Substitutions in a minibinder against UPF0303 protein BK127_23995

The target was UPF0303 protein BK127_23995 from the Terrabacteria group.

Target sequence: MEDCTALLEQLLQEEQELQFKTFTNQMAFEIGCRIVAKAASEHKSILVDITKNGQSIFHCAMEGKTLNNAQWVKRKSNVVNQFGRSSYYMSVLLKSKQITMREWGFVDPNEYAAVGGSFPIIIEGVGVVGSVTVSGLPQEQDHQLVTSVLKEFVNTAK

Starting minibinder sequence: GIRNLTVSKTGTRIEIEFILPDGGSVYMYRNNAYEMSADEARARVLEIIDPKVRKAEEAEAAANQ

Co-folded model of the target and the binder:
Amino acid sequence: MEDCTALLEQLLQEEQELQFKTFTNQMAFEIGCRIVAKAASEHKSILVDITKNGQSIFHCAMEGKTLNNAQWVKRKSNVVNQFGRSSYYMSVLLKSKQITMREWGFVDPNEYAAVGGSFPIIIEGVGVVGSVTVSGLPQEQDHQLVTSVLKEFVNTAK
Amino acid sequence: GIRNLTVSKTGTRIEIEFILPDGGSVYMYRNNAYEMSADEARARVLEIIDPKVRKAEEAEAAANQ
């Protein structure tokens, strides 16, 4: 059995640190553009979607990204919306328990993917209001691309 | 830099298309852009995406020598 305790603690700490007092549609545009810029600078091709209050407010498809990647984005985002945790956290949690999303969450696996790349938009004192989601890389890299940009954005805004 | 950058706004939706220096196409949009004009979106895309892409490409080119 793989010991995931330290990684799970790290992922929860990220959710505590990467919170916003407000999250505007303009902020979503800037975060989305920064994700695209970072991926482009690393010669990576991704699909990015930012959803707030059930609506996509930013979307970008880079070269080679397809309907399949858009479906992955939706499935990852659904995990964030349903469970209030990043999709990478859920991936690691289910791996540590050696069960599937279907077995644990009573959800349709065609509509939910516990695979890293979606991170909750968390408003202090309110909770999760949306998600920032990337598809196109290995799940650890999809997750890190999102969180690294959120860290830069939060630190720059201080 | 990026090429063939087009930006249009219909109502509160802004659509953006361009080609990266490596030839890769990018299609991007935002919804609910009440406060941003197409010209402002164009300027922000150039500021955020074009300088960082150029710097990364120059660094990679140097590393590949």

All structures and effects on binding were predicted computationally, and none was measured.

In trial 1, the binder substitutions N32D+E35D were computed to be favorable. Binder loop residue N32 had donated or accepted a hydrogen bond at target Q55, whereas D32 only grazed target N25 and I57. Position 35 made no persistent contact in either form. Elsewhere, binder V26 and R44 gained contacts with target M62 and F29, respectively, and binder M28 exchanged target C33 for V36, so the benefit may have been indirect. This variant became the parent sequence.

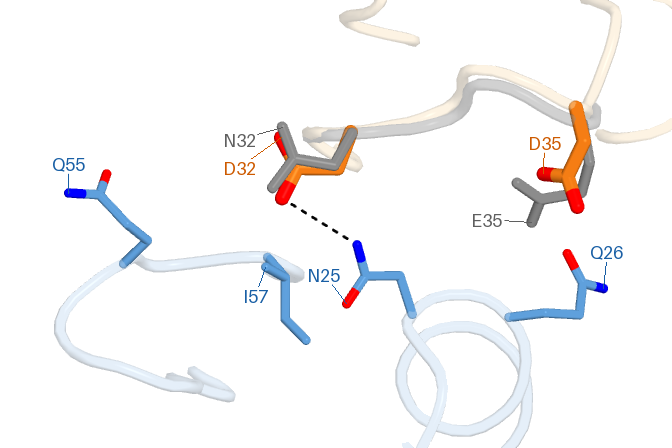
Binder N32D+E35D near target N25, Q26, Q55 and I57, with old side chains in gray, new ones in orange and target residues in blue. These views use one predicted model apiece and draw its polar contacts as dashes; some don't hold up in repeat predictions, and the text doesn't count them.

In trial 2, D32K+I48N sharply decreased predicted affinity. Binder helix residue I48 had rested against target E30, C33 and R34, and the variant could not be placed reliably on the target. A polar amide probably suited this packing site poorly, although the charge reversal at loop position 32 could also have contributed. The parent sequence was retained.

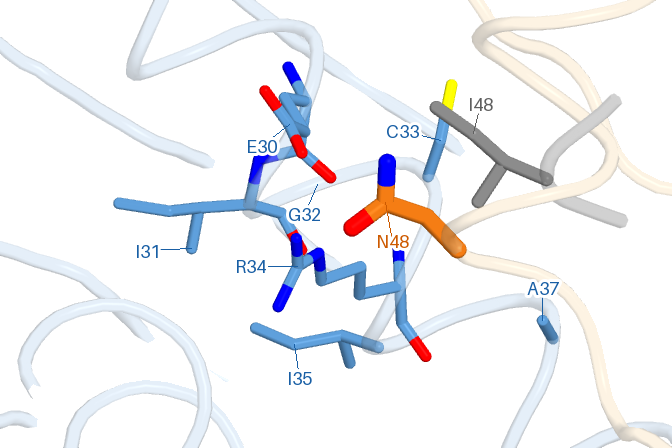
Binder I48N, overlaid on the parent pose, near target E30, C33, R34 and A37.

Trial 3 introduced P51A+K52A, and predicted affinity increased. In the binder helix, K52 had lain against target A37 and S41, while A52 formed a hydrogen bond to S41 through its backbone. Position 51 had no lasting contact before or after, and binder I48 lost its contact with target E30. Alanine favors helices far more than proline does, so a more regular helix was one plausible explanation. Both substitutions entered the parent sequence.

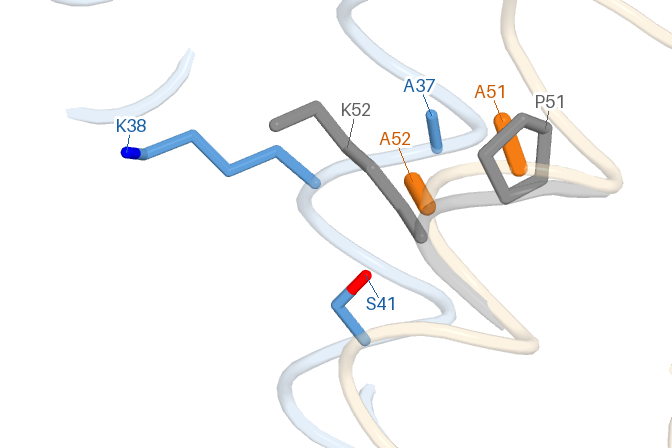
Binder P51A+K52A beside target A37, K38 and S41.

M28L+I48A, in trial 4, was computed to be strongly unfavorable and was discarded. M28, on the binder's third strand, had fitted against target V36, F58 and C60, and binder I48 had covered target C33 and R34. No dependable binding mode emerged for the variant. Branching at 28 and a shorter side chain at 48 may each have disturbed nonpolar packing, but their effects could not be separated.

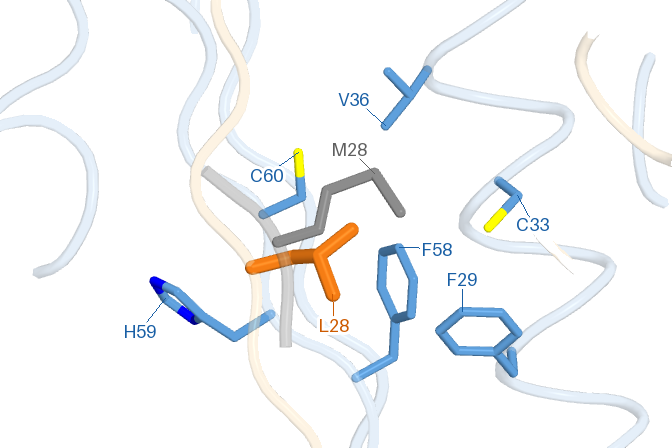
Binder M28L among target F29, C33, V36, F58 and C60.

With M28R+Y29W in trial 5, predicted affinity decreased greatly. Binder R28 left the hydrophobic site used by methionine and only brushed target C60 and A61. W29 contacted target F58, H59 and C60 but lacked the backbone hydrogen bond that Y29 had made with H59. The binder shifted, and its S25 lost backbone pairing with target E63. A charge facing a nonpolar patch, the bulkier ring, or both probably disrupted the pairing of the strands. Neither substitution was kept.

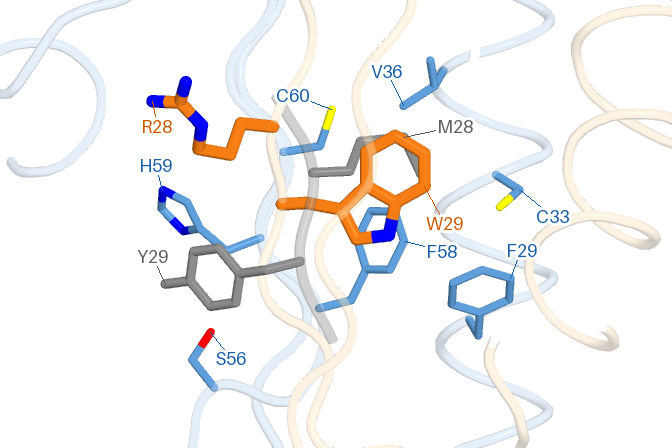
Binder M28R+Y29W with target V36, F58, H59 and C60.

In trial 6, G24E+D32N left predicted affinity essentially unchanged. G24, on the binder's third strand, had scarcely reached target E63, whereas E24 lay against target M62 and E63 and formed hydrogen bonds with S45 and the E63 backbone. Binder D32 was hydrogen-bonded to target Q55 in the current parent, and N32 did the same. The added contacts brought no evident benefit, and the parent sequence stood.

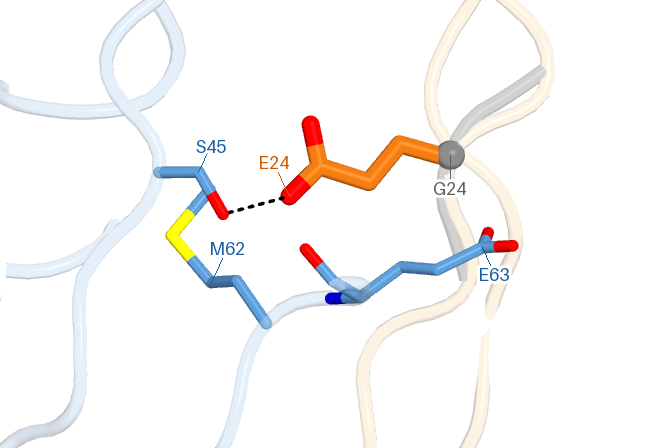
Binder G24E near target S45, M62 and E63.

Trial 7, R30A+I49L, was computed to be neutral and was not carried forward. On the binder strand, A30 kept the contact of R30 with target F29 but not that with N25. In the helix, L49 touched target C33 and V36, as I49 had, and also reached A37. Binder A41 and I48 gained contacts with target F29 and E30, respectively. The arginine thus appeared dispensable, unless the added packing offset its loss.

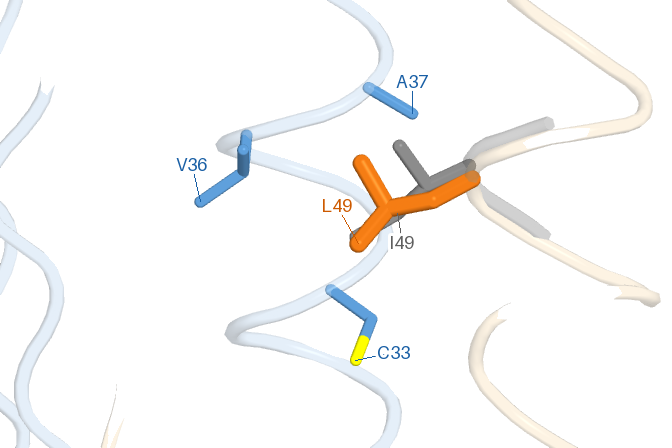
Binder I49L beside target C33, V36 and A37.

For R30K+D32N in trial 8, predicted affinity stayed about the same. Binder K30 preserved both the positive charge and the contact with target F29, and it donated a hydrogen bond to the backbone of target N25. Binder N32 kept the bond to target Q55 and added one to N25 through its own backbone. These polar contacts may have offered little over bonds to water. The parent sequence was unchanged.

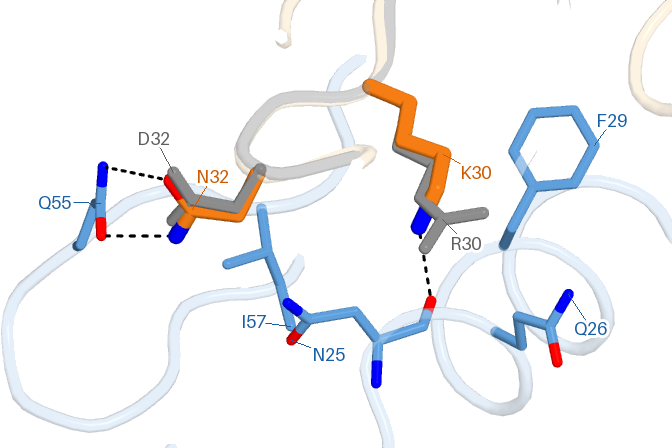
Binder R30K+D32N with target N25, Q26, F29, Q55 and I57.

In trial 9, A56E+E60D was computed to be unfavorable. Binder helix position 56 touched target S41 as either alanine or glutamate. Binder E60 had leaned on target H43 and hydrogen-bonded to it, but the shorter D60 hardly reached it. Either this loss or the cost of bringing a charged side chain against S41 could have explained the result, and the pair was dropped.

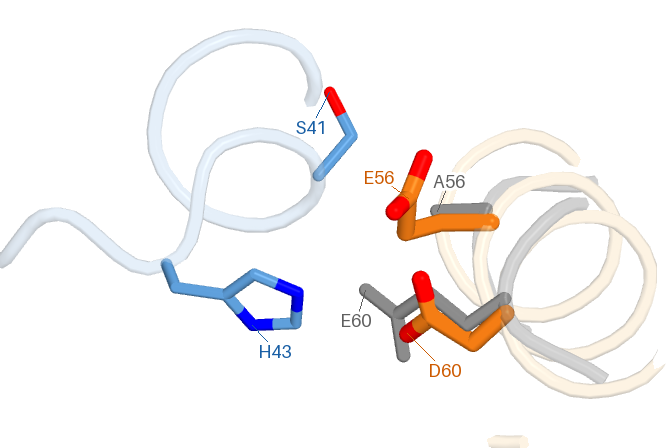
Binder A56E+E60D near target S41 and H43.

Trial 10 combined L20F+I48E, and predicted affinity decreased steeply. L20, on the binder's second strand, had met target A40, while binder I48 had met target C33 and R34. The variant's position was too uncertain to assign contacts. Glutamate probably substituted poorly for a hydrophobic side chain despite the nearby target arginine, and phenylalanine may have crowded A40. The parent sequence was kept.

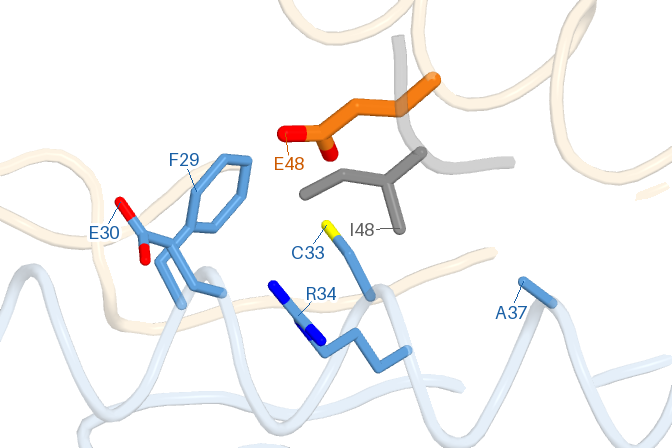
Binder I48E, overlaid on the parent pose, with target F29, E30, C33, R34 and A37.

D35F+A41V, in trial 11, was computed to be highly unfavorable and was not adopted. Binder loop residue D35 and helix residue A41 had made only marginal contact with target Q26 and F29, respectively, and the variant had no well-defined bound arrangement. Such slight contacts did not explain so large an effect. Limited room near F29 or a disturbed binder fold remained possibilities.

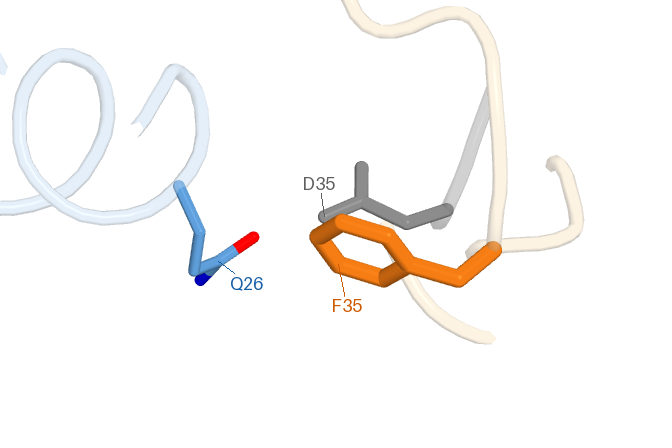
Binder D35F near target Q26.

In trial 12, I16T+M28A caused a large decrease in predicted affinity. T16, on the binder's second strand, still touched target F29. Binder A28 contacted target F29 and F58 but no longer reached V36 or C60. The binder was displaced, with its L20 moving from target A40 to V36 and M62 and its S25 losing backbone bonds to target E63. Together with trials 4 and 5, this suggested that M28 anchored the strand, although it was never replaced alone. The variant was set aside.

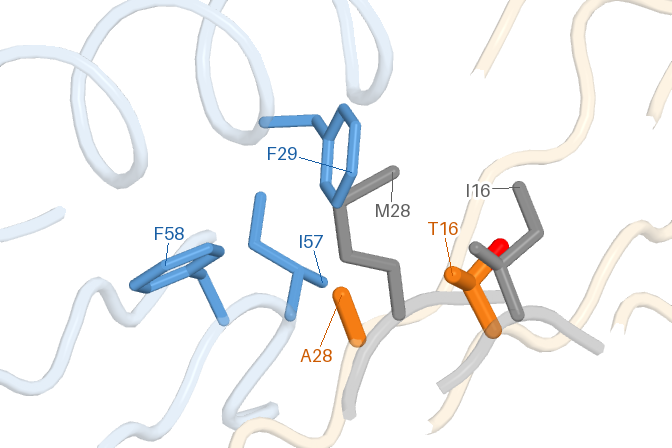
Binder I16T+M28A near target F29, I57 and F58, with the parent binder overlaid on the new pose.

Trial 13, R44I+I49V, had no appreciable effect on predicted affinity. In the binder helix, I44 maintained contact with target F29 but gave up the salt bridge between R44 and target E30. The smaller V49 touched target C33 without reaching V36. Binder A41 and I48 picked up contacts with target F29 and E30, while binder N31 lost backbone pairing with target I57. The salt bridge therefore seemed nonessential. The parent sequence remained in place.

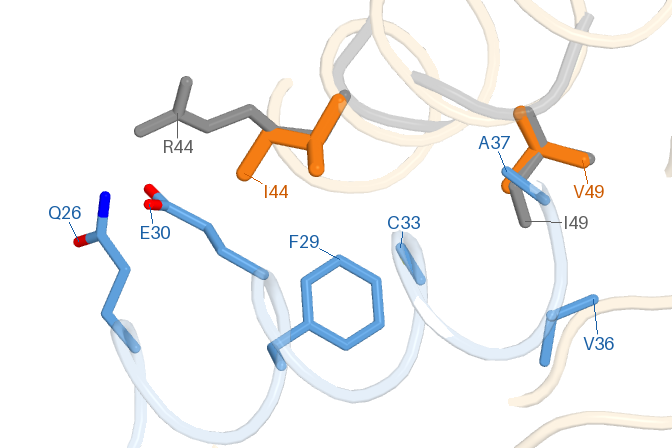
Binder R44I+I49V with target F29, E30, C33 and V36.

In trial 14, R44Y+I49W was computed to be very unfavorable and was rejected. Binder Y44 lay against target Q26 and F29 with no salt bridge to E30, and W49 extended over target C33, V36 and A37. Backbone hydrogen bonds were lost at both ends of the binder's third strand, from S25 to target E63 and from N31 to target I57. Because smaller aliphatic replacements had been tolerated at both positions, the aromatic bulk may have pried the interface apart.

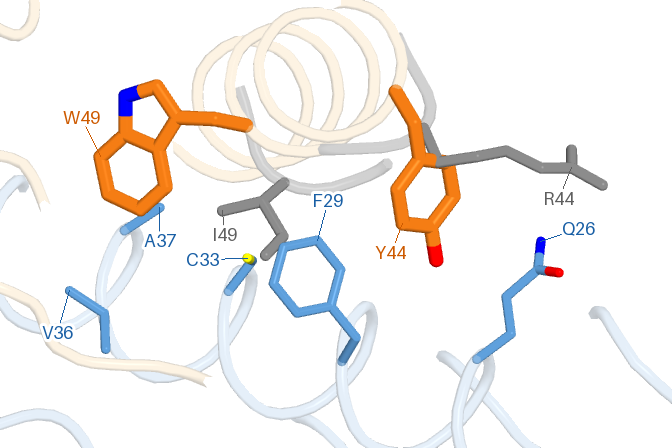
Binder R44Y+I49W near target Q26, F29, C33, V36 and A37, with the parent binder overlaid on the new pose.

With R44I+E60D in trial 15, predicted affinity was about equal to that of the parent sequence, which was retained. Binder I44 again kept target F29 and lost the salt bridge to E30, while binder A41 and I48 gained the same contacts as in trial 13. Here D60 preserved the hydrogen bond to target H43. This made A56E a likelier contributor to the decrease in trial 9, without isolating it.

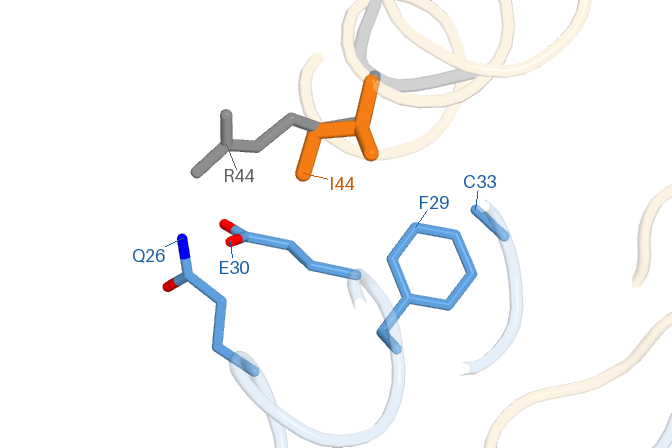
Binder R44I beside target Q26, F29, E30 and C33.

Trial 16 introduced N31Y+R44E, which was computed to be neutral. Binder Y31 kept backbone pairing with target I57 and traded the hydrogen bond to the S56 backbone for packing against S56 and I57. Binder E44 placed a like charge near target E30 but still touched F29 and gained a hydrogen bond to Q26. Tolerance of this reversal suggested that charge at position 44 mattered little. Neither substitution was carried forward.

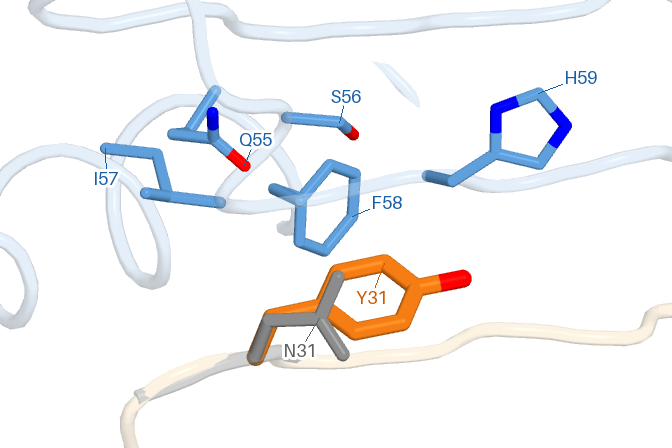
Binder N31Y along target Q55, S56, I57, F58 and H59.

In trial 17, N31Q+I49E decreased predicted affinity severely. Binder N31 had bonded to the backbone of target S56 and I57, and binder I49 had sat against target C33 and V36. No reliable complex was obtained for the variant. Since position 31 had accepted tyrosine, a carboxylate on the nonpolar patch facing position 49 was the more probable cause. The parent sequence was preserved.

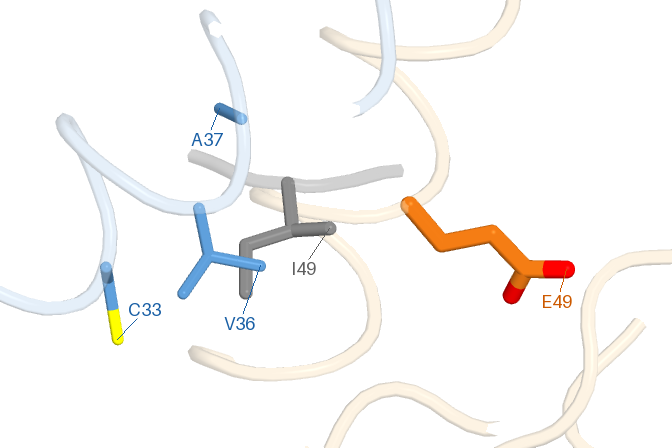
Binder I49E, overlaid on the parent pose, near target C33, V36 and A37.

In trial 18, S8T+R30M increased predicted affinity. Position 8, on the binder's first strand, had no sustained target contact in either form, and binder M30 met target N25 and F29 as R30 had. Binder D32 exchanged its bond to target Q55 for a backbone hydrogen bond to N25 and contact with I57, and binder A41 closed onto target F29. Uncharged methionine may have suited the aromatic ring better, and threonine may have stabilized its strand, but neither was tested alone. Both substitutions were retained.

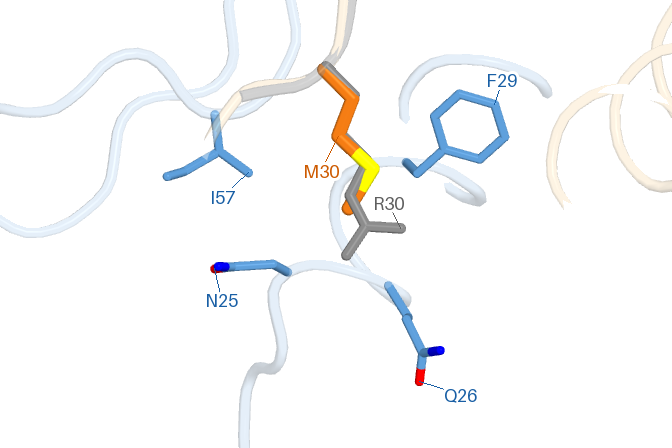
Binder R30M with target N25, Q26, F29 and I57.

The best design overall came from trial 18 and carried S8T+R30M+N32D+E35D+P51A+K52A. Its predicted affinity was far higher than that of the starting design, and its interface was modelled with confidence.

Final minibinder sequence: GIRNLTVTKTGTRIEIEFILPDGGSVYMYMNDAYDMSADEARARVLEIIDAAVRKAEEAEAAANQ

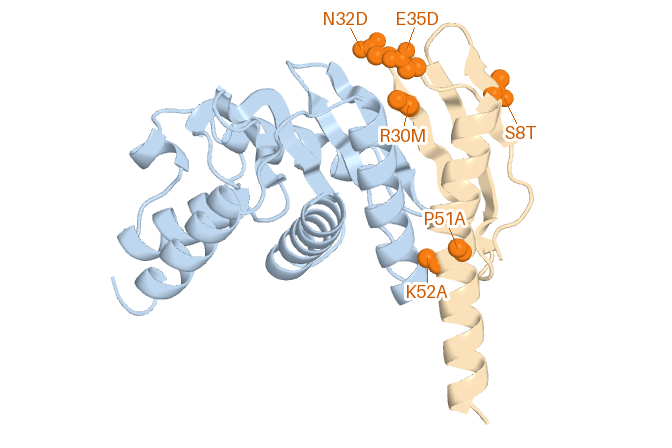
The final complex, with the target in pale blue, the binder in pale orange and side chains that differ from the start as orange spheres.

For this target, the predictions favored a binder strand paired with the target's own, through backbone hydrogen bonds from binder S25, Y27, Y29 and N31 to target E63, A61, H59 and I57, respectively. Beside it, they favored hydrophobic side chains of moderate size: methionine at binder position 28 against target V36, F58 and C60, isoleucine at 48 against target C33 and R34, and isoleucine, leucine or valine at 49 against target C33. Target F29 was best surrounded by largely nonpolar surfaces, supplied by binder I16, M30, M36, A41 and R44. Farther along the binder helix, the favored design had alanines at 51, 52 and 56, the last two beside target S41, and a hydrogen-bonding side chain at 60 for target H43.

Binder positions 30, 31 and 44 tolerated varied chemistry, and extra hydrogen bonds at the margins brought no clear predicted gain. Because substitutions were made in pairs, individual liabilities remained inferences. With that limit, the predictions favored leaving M28 intact, keeping polar or very small side chains out of position 48 and acidic ones out of 49 and probably 56, and avoiding the added bulk of R44Y+I49W or D35F+A41V.